Refining an antibody Fv against excisionase

Excisionase is a small protein of the kind that helps mobile genetic elements leave a host chromosome. The site addressed here was mostly helical, with a short strand and some loop residues alongside, and it mixed charged side chains with exposed leucines and aromatic rings.

Target sequence: MTLLTAQEIMQKYHYKKSTFYERRKECLLSDYQDAVILDGKTLINERRWEEFIQYRSEKKKRKLMGID

Starting Fv: VH: EVQLLESGGGLVQPGGSLRLSCAASGFTFSTYQMSWVRQAPGKGLEWVSSIHVILNETYYADSVKGRFTISRDNSKNTLYLQMNSLRAEDTAVYYCARDNRNYRSPSSPLDVWGQGTTVTVSS VL: QAVLTQPASLSASPGASASLTCTLRSGISVGFYKIYWYQQKPGSPPQYLLRYHSDSDKQQGSGVPSRFSGSKDASANAGILLISGLQSEDEADYYCMIRDLIILVFGGGTKLTVL

Predicted starting complex, target first:
């Protein structure tokens, strides 16, 4: 299991700081909340975060298509 | 033993208000997201509202937005649902349910339920 | 237009198996969702049975017999609750549920009769 810092995730996915913290909030509200570990700092389980990103992308596709 | 006990249901006229309470015991209440789910007579289950522990954010079904307010008091291990502008279609058994434990746990939403409290909205 | 569709009723004999389906609306892929199952007997609150996402990501509820199991049928876009070795006490209403980001969505429920 690979744990990444907030900075490492931002660099890997090319997120601006505001984008990362917005995505973290969405993740914490979802079935994928276990991707985020808050212990004085943010740590991200990379594998679970990738699953969350796919889940989020599917939900955005549904809204774009007007299915929701 | 993990327990949830709802109270505060009753008969109320349309436009009226009620406040439901849910007393929790047997677990660390402050670490769990909590939800209200209702069931109209002879009907299925409908999610009403949830409150997130870490973000302190509240969420509502479209059918109750603007009329219902979920809140919690961690010092009293108690969840609340303030229901205003009640309508006949709000008539149901209201269940308090334990939702996900925040952080470091796989999701198991609604893994513990109370016995329910009945709300009847009729003229 | 229901997000989750369950048949209203199902009957099966004692000792047999029942396969309860929870079909997601067209355009919502079952592969992205954890499927939660609840049992409700008359006059009682629902009880959590299990969650299924994949064979490597599933959970049995506390005290729930192993004859209850979950799976998915991708071609039918459905979650499946399998109850094997049916017993009379399995007669109940069964609900599926998903978390769609913030929102919890239940199926309409299936009344299982064991006769």
């Amino acid at each position: 299991m690979t744990l990444l810092t907030a900075q490492e995730i931002m660099q890997k996915y090319h997120y601006k700081k505001s984008t990362f913290y917005e995505r973290r909030k969405e993740c914490l509200l979802s079935d994928y909340q276990d991707a985020v570990i808050l212990d004085g700092k943010t740590l991200i389980n990379e594998r679970r975060w990738e699953e969350f990103i796919q889940y989020r992308s599917e939900k955005k596709k549904r809204k774009l298509m007007g299915i929701d | 033993e993990v327990q949830l006990l709802e109270s505060g249901g009753g008969l109320v006229q349309p436009g009226g208000s009620l406040r439901l309470s849910c007393a929790a015991s047997g677990f660390t209440f402050s670490t769990y997201q909590m939800s209200w789910v209702r069931q109209a007579p002879g009907k299925g289950l409908e999610w009403v509202s949830s409150i997130h522990v870490i973000l302190n954010e509240t969420y509502y079904a479209d059918s109750v937005k603007g009329r219902f307010t979920i809140s919690r008091d961690n010092s009293k291990n108690t969840l609340y649902l303030q229901m205003n502008s009640l309508r006949a279609e709000d008539t149901a058994v209201y269940y308090c349910a334990r939702d996900n434990r925040n952080y470091r746990s796989p999701s198991s939403p609604l893994d513990v339920w109370g016995q329910g409290t009945t709300v009847t909205v009729s003229s | 237009q229901a997000v989750l569709t369950q048949p209203a009723s199902l009957s099966a004999s004692p000792g047999a198996s029942a396969s309860l389906t929870c079909t997601l609306r067209s355009g919502i892929s079952v592969g992205f969702y954890k499927i939660y199952w609840y049992q409700q007997k008359p006059g009682s609150p629902p009880q959590y049975l299990l969650r299924y996402h994949s064979d490597s990501d599933k959970q049995q509820g506390s005290g729930v017999p192993s004859r209850f199991s979950g799976s998915k049928d991708a071609s039918a876009n459905a979650g499946i609750l399998l109850i094997s070795g049916l017993q009379s006490e399995d007669e109940a209403d069964y609900y599926c549920m998903i978390r769609d980001l913030i929102i919890l969505v239940f199926g309409g429920g299936t009344k299982l009769t064991v006769l």

Residues are numbered sequentially along each chain, not by an antibody scheme. Binder residues carry the prefix VH or VL, and all others belong to the target. The structures were computed, and every binding outcome is a prediction from a modelled interface, not a measurement.

In the starting model, VH His52 and VH Tyr59 rested against the target's Leu29, while VH Glu57 paired with Lys25. VL Lys34, VL Tyr36 and VL Arg99 gathered around the loop residue Asp31, and other VL side chains lay along the helix bearing Tyr55, Lys59 and Arg62. Each new design was made from, and compared with, the best one so far, called the working design.

1. Introducing VL L101Y raised the predicted affinity, and this became the working design. The leucine in CDR-L3 had hydrogen-bonded to Tyr55 through its backbone, whereas the tyrosine lay against Glu26, Ser30, Tyr55 and Lys59. VH also picked up contacts with Leu38 and Gln33, while VL lost polar links to Arg62. The wider packing may have helped, although the changes reached well beyond the ring.

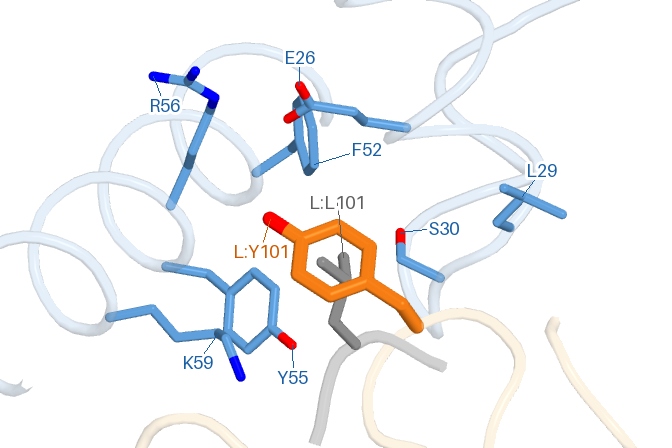
VL L101Y among the target's Glu26, Ser30, Tyr55 and Lys59, with the old side chain gray, the new one orange and target residues blue. The close-ups each come from a single predicted structure, whose polar contacts are dashed; a bond that most other predictions lack is treated as absent in the text.

2. With VL Y101T, predicted binding stayed put, and the tyrosine was kept. Threonine gave up the ring's packing but hydrogen-bonded to Tyr55 and Lys59, and the links from VL Tyr33 and VL Asp100 to Arg62 returned. Polar contacts apparently made up for the smaller surface.

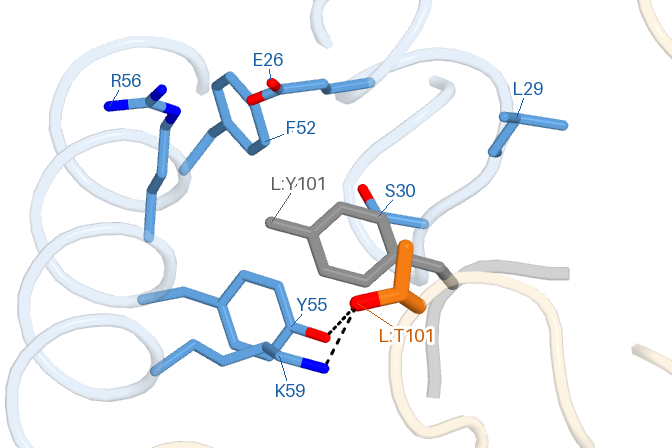
VL Y101T beside the target's Tyr55 and Lys59.

3. When VL Y101G was made, binding was expected to be comparable, so the tyrosine again stayed. Glycine offered only a backbone hydrogen bond to Tyr55, but the Arg62 links came back and VL Arg25 reached the backbone of Ile67. A large side chain was evidently optional here, and the first gain may have owed something to removing leucine.

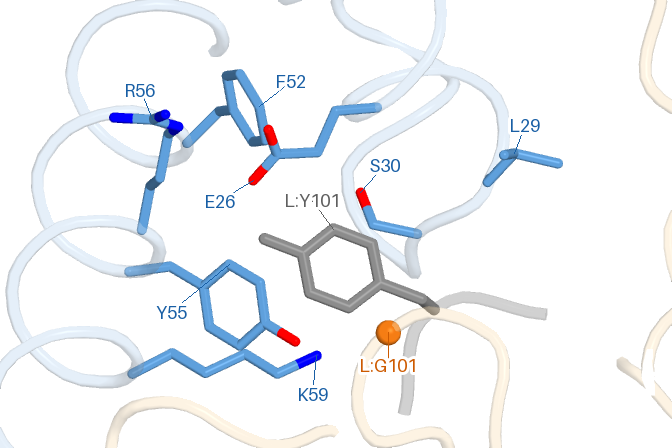
VL Y101G with the target's Glu26, Ser30, Tyr55 and Lys59.

4. VH H52F, VH R104K and VL D100S versus the working design: the predicted advantage went to the working design. Phenylalanine preserved the histidine's contact with Leu29, but lysine let go of Ile37. Serine lost the aspartate's salt bridge to Lys59 and hydrogen bond to Tyr55, and CDR-H3 shed hydrogen bonds to Gln33 and Asp31. The cost could not be assigned to any one substitution.

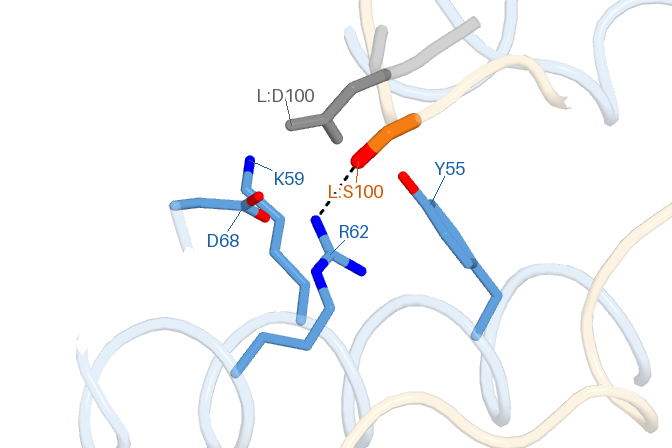
VL D100S near the target's Tyr55, Lys59, Arg62 and Asp68.

5. Modelled binding by the design with VH I54S, VH P106R and VL Y33N trailed that of the working design. The isoleucine had leaned on Leu28 and Leu38, the tyrosine had met Tyr55, and the proline had grazed Gln33 and Asp34. None of their replacements held a lasting contact. Lost hydrophobic packing is a plausible cause, though the substitutions were not tested separately.

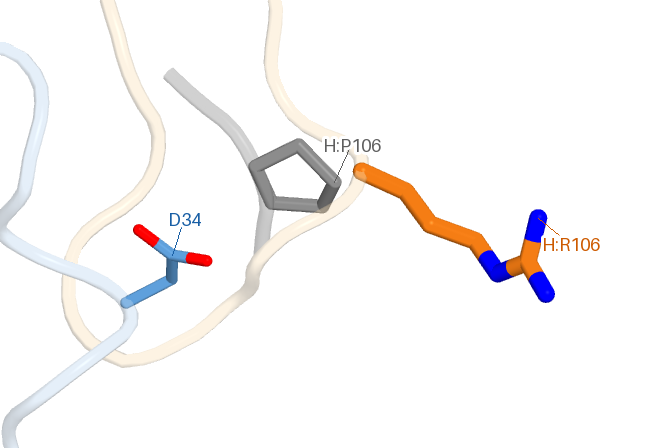
VH P106R and the target's Asp34.

6. Relative to the working design, VH E57F was predicted to bind worse. The glutamate in CDR-H2 had formed a salt bridge with Lys25, whereas phenylalanine merely lay against that lysine. A backbone hydrogen bond to Gln33 also went, and new VL links to Arg62 and Asp31 did not compensate. Lys25 seemed better served by an opposite charge than by a ring.

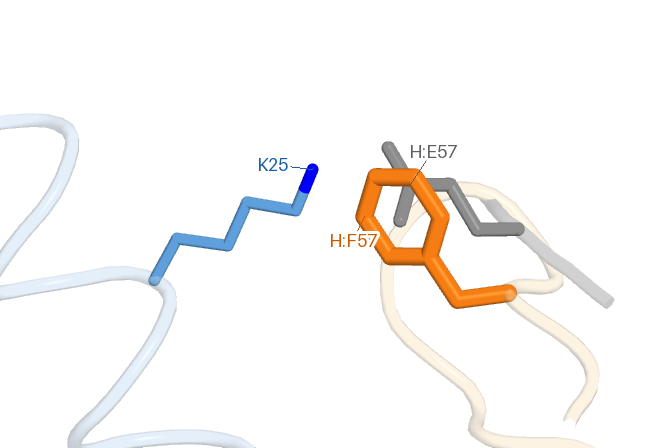
VH E57F next to the target's Lys25.

7. Introducing VH R104F left the predicted affinity about where it was, and the arginine stayed. Both side chains rested on Ile37 in the target's strand. This suggests that the CDR-H3 arginine was mainly supplying packing surface, which phenylalanine could provide without a charge.

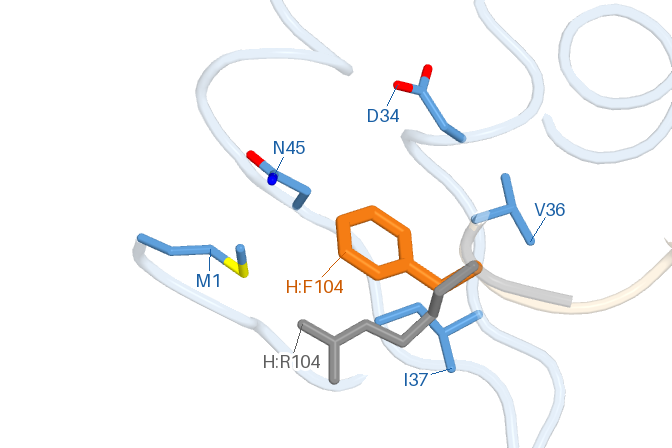
VH R104F with the target's Asp34, Val36 and Ile37.

8. With VH S107H, predicted binding went down. The serine in CDR-H3 had nestled against Asp31 and hydrogen-bonded to it, but histidine found no stable partner. The backbone hydrogen bonds from VH Arg101 and VH Ser105 to Gln33 vanished too, as though the bulkier ring had pushed the loop out of place.

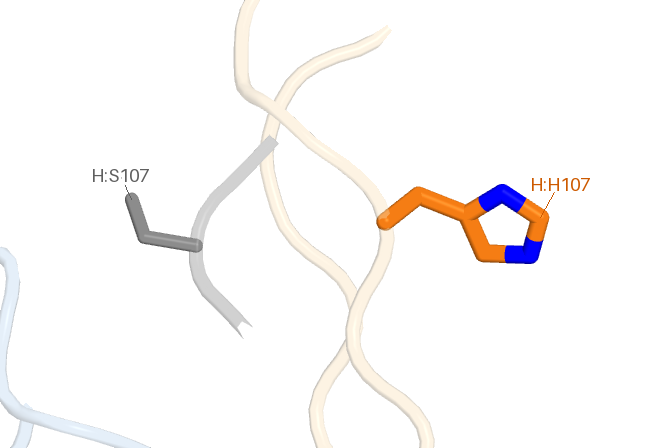
VH S107H, with the old binder laid onto the new pose and no target residue near enough to draw.

9. When VH E57R, VH R101K and VL Y101N were made together, binding was expected to be poorer. The complex could not be modelled reliably, so there were no trustworthy new contacts to explain the result. Putting arginine where glutamate had paired with Lys25 could create repulsion, but that is only a chemical guess, and the other substitutions may have mattered.

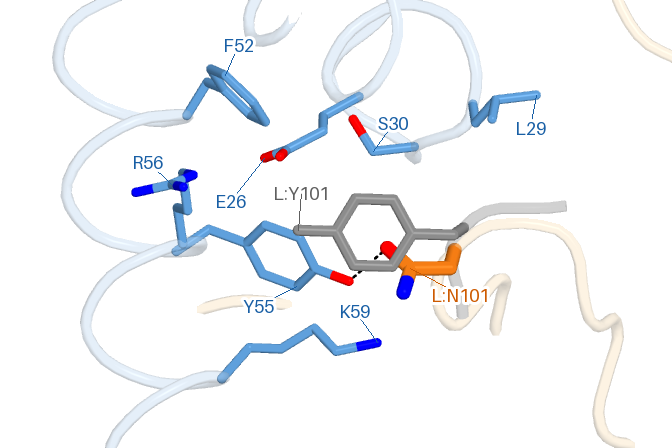
VL Y101N with the target's Glu26, Ser30, Tyr55 and Lys59.

10. VH S105G versus the working design was a predicted tie, and the serine remained. Its backbone hydrogen bond to Gln33 gave way to a glancing touch on Gln33 and Asp34, and VH Ile54 slipped off Leu38. Neither lost contact appeared essential, though a regained hydrogen bond from VL Tyr33 to Arg62 may have offset them.

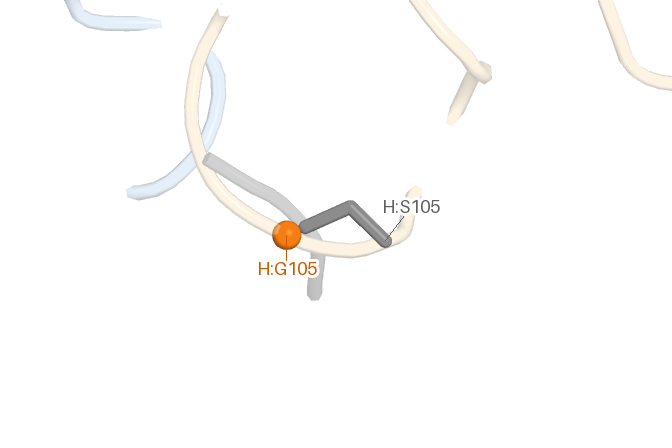
VH S105G, with no target residue close enough to be shown.

11. Predicted binding by the VL K34W variant far surpassed that of the working design, which it replaced. The lysine in CDR-L1 had touched Asp31 and hydrogen-bonded to its backbone, but sat near the positive charge of Arg48. Tryptophan spread across Asp31, Tyr32 and Arg48, and VL Arg99 gained a salt bridge to Asp31. A broad indole ring suits aromatic and arginine neighbours, which probably outweighed the loss of CDR-H3 backbone bonds to Gln33.

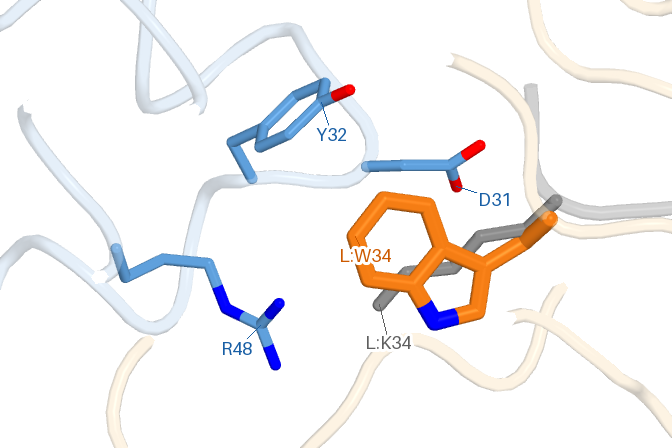
VL K34W beside the target's Asp31, Tyr32 and Arg48.

12. Relative to the new working design, VL W34S was predicted to bind far worse. Serine only brushed Asp31 and did not reach Tyr32 or Arg48, and the VL Arg99 salt bridge disappeared. Since serine is also uncharged, removing lysine's charge was unlikely to be the whole reason for tryptophan's advantage.

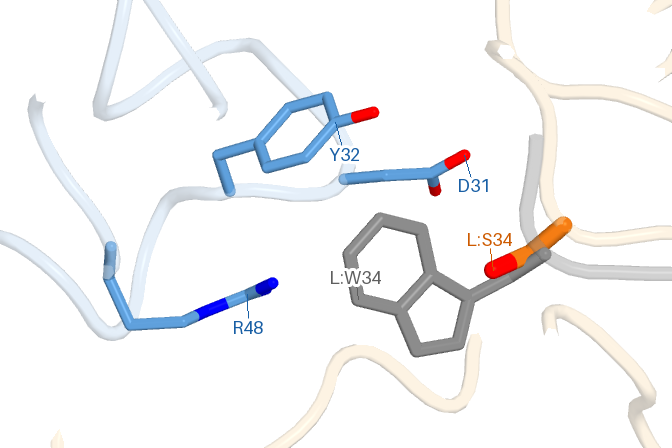
VL W34S beside the target's Asp31, Tyr32 and Arg48.

13. Introducing VL W34R roughly maintained the predicted affinity, and tryptophan was retained. In place of the ring's packing, arginine hydrogen-bonded to the Asp31 backbone and formed a salt bridge with Asp34, despite lying near Arg48. A positive charge was therefore tolerated. What tryptophan and arginine seemed to share was a large, flat group that found partners beyond Asp31.

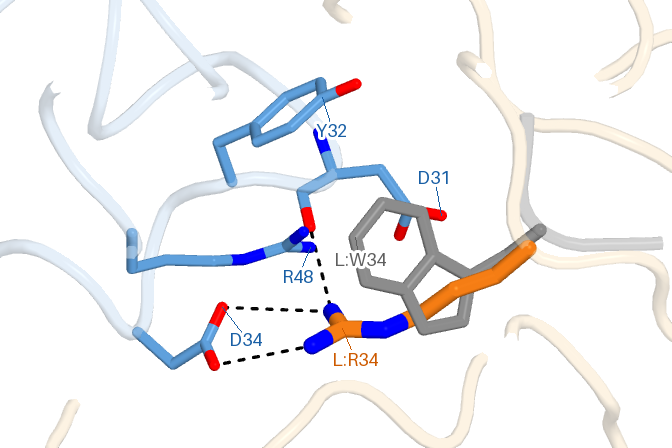
VL W34R with the target's Asp31, Tyr32, Asp34 and Arg48.

14. With VL Y36R, computed binding held level, and the working design was unchanged. The tyrosine in CDR-L1 had both pressed against Asp31 and hydrogen-bonded to it, while arginine engaged the same residue through a salt bridge. The trade looked even, perhaps because pairing charges also means stripping water from them.

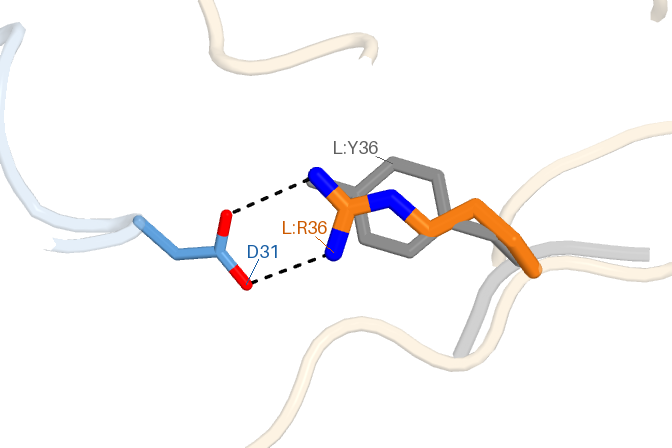
VL Y36R and the target's Asp31.

15. When VH S105K was made, binding was expected to be comparable, and the substitution was not carried forward. Serine had only skimmed Gln33 and Asp34, whereas lysine lay along Asp34 and formed a salt bridge with it. The added contact brought no clear benefit, possibly because fixing a flexible lysine in place has its own cost.

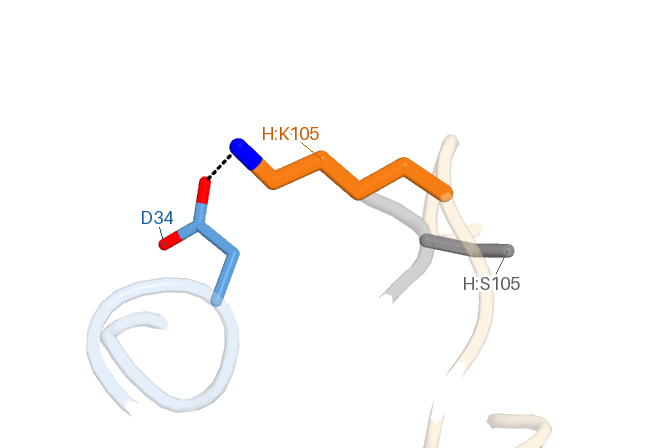
VH S105K and the target's Asp34.

16. VL Y36K versus the working design came out even in the prediction, so tyrosine stayed. Like arginine, lysine swapped the tyrosine's hydrogen bond and packing for a salt bridge with Asp31. That aspartate appeared to accept either a neutral hydrogen-bond donor or a positive charge from this position.

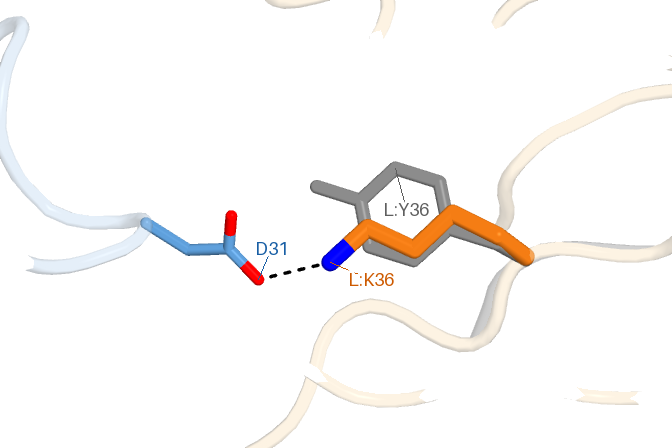
VL Y36K and the target's Asp31.

17. Modelled binding by the design with VH S107P, VL W34N and VL I103V fell behind that of the working design. Proline settled against Asp31, which the serine by now only grazed, and VL position 103 had no lasting target contact before or after. Asparagine touched and hydrogen-bonded to Asp31 but gave up Tyr32 and Arg48. Losing the tryptophan is the likeliest cause given design 12, although this combination did not isolate it.

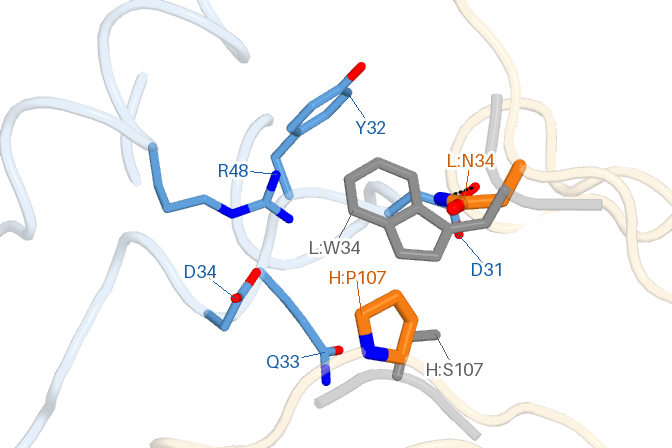
VL W34N and VH S107P around the target's Asp31, Tyr32, Gln33 and Arg48.

18. Relative to the working design, the combination of VH S107P, VL Y33F and VL I102H was predicted to bind better, and all three were kept. Proline again sat against Asp31, and phenylalanine preserved the tyrosine's packing with Tyr55. Histidine lost the isoleucine's backbone hydrogen bond to Leu29, and VH His52 lost its bond to Leu28. Meanwhile, VH Asn100 and the backbones of VH Arg101 and VH Ser105 gained hydrogen bonds to Gln33. A better-seated CDR-H3 may explain the gain, but no single substitution can take the credit.

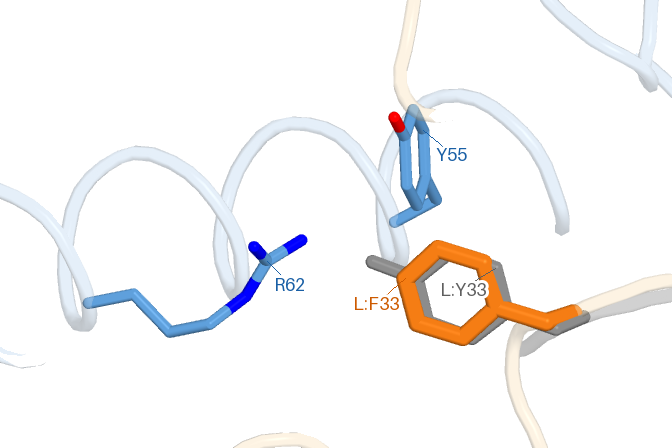
VL Y33F near the target's Tyr55 and Arg62.

Design 18 was the best overall. It carried VH S107P with VL Y33F, K34W, L101Y and I102H, had a confidently modelled interface, and was predicted to bind far better than the starting Fv.

Final Fv: VH: EVQLLESGGGLVQPGGSLRLSCAASGFTFSTYQMSWVRQAPGKGLEWVSSIHVILNETYYADSVKGRFTISRDNSKNTLYLQMNSLRAEDTAVYYCARDNRNYRSPPSPLDVWGQGTTVTVSS VL: QAVLTQPASLSASPGASASLTCTLRSGISVGFFWIYWYQQKPGSPPQYLLRYHSDSDKQQGSGVPSRFSGSKDASANAGILLISGLQSEDEADYYCMIRDYHILVFGGGTKLTVL

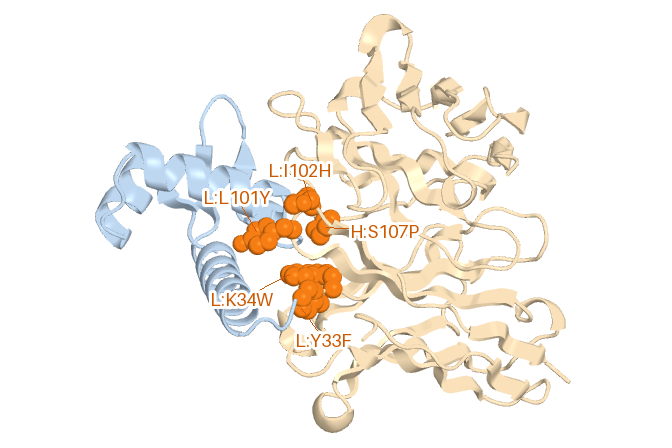
The whole final complex, with the target pale blue, the binder pale orange and the side chains that differ from the start as orange spheres.

Above all, the predictions favored good coverage of the target's loop around Asp31. VL position 34 did best with a large, flat-ended side chain, either tryptophan spanning Asp31, Tyr32 and Arg48 or arginine reaching Asp34. At VL position 36, tyrosine, arginine and lysine all served as partners for Asp31. Compact serine or proline fitted VH position 107, and in the best design the surrounding loop hydrogen-bonded to Gln33.

On either side, the models favored glutamate at VH position 57 opposite Lys25. With less certainty, since the evidence came from combined substitutions, they favored a hydrophobic residue at VH position 54 against Leu38, an aromatic ring at VL position 33 against Tyr55, and aspartate at VL position 100 by Lys59. At VL position 101, tyrosine beat leucine, but threonine and glycine did about as well as tyrosine.

The predictions argued against a small side chain or lysine at VL position 34, a bulky histidine at VH position 107, and giving up the acid facing Lys25. New salt bridges from VL position 36 or VH position 105 were tolerated, but brought no predicted gain in binding.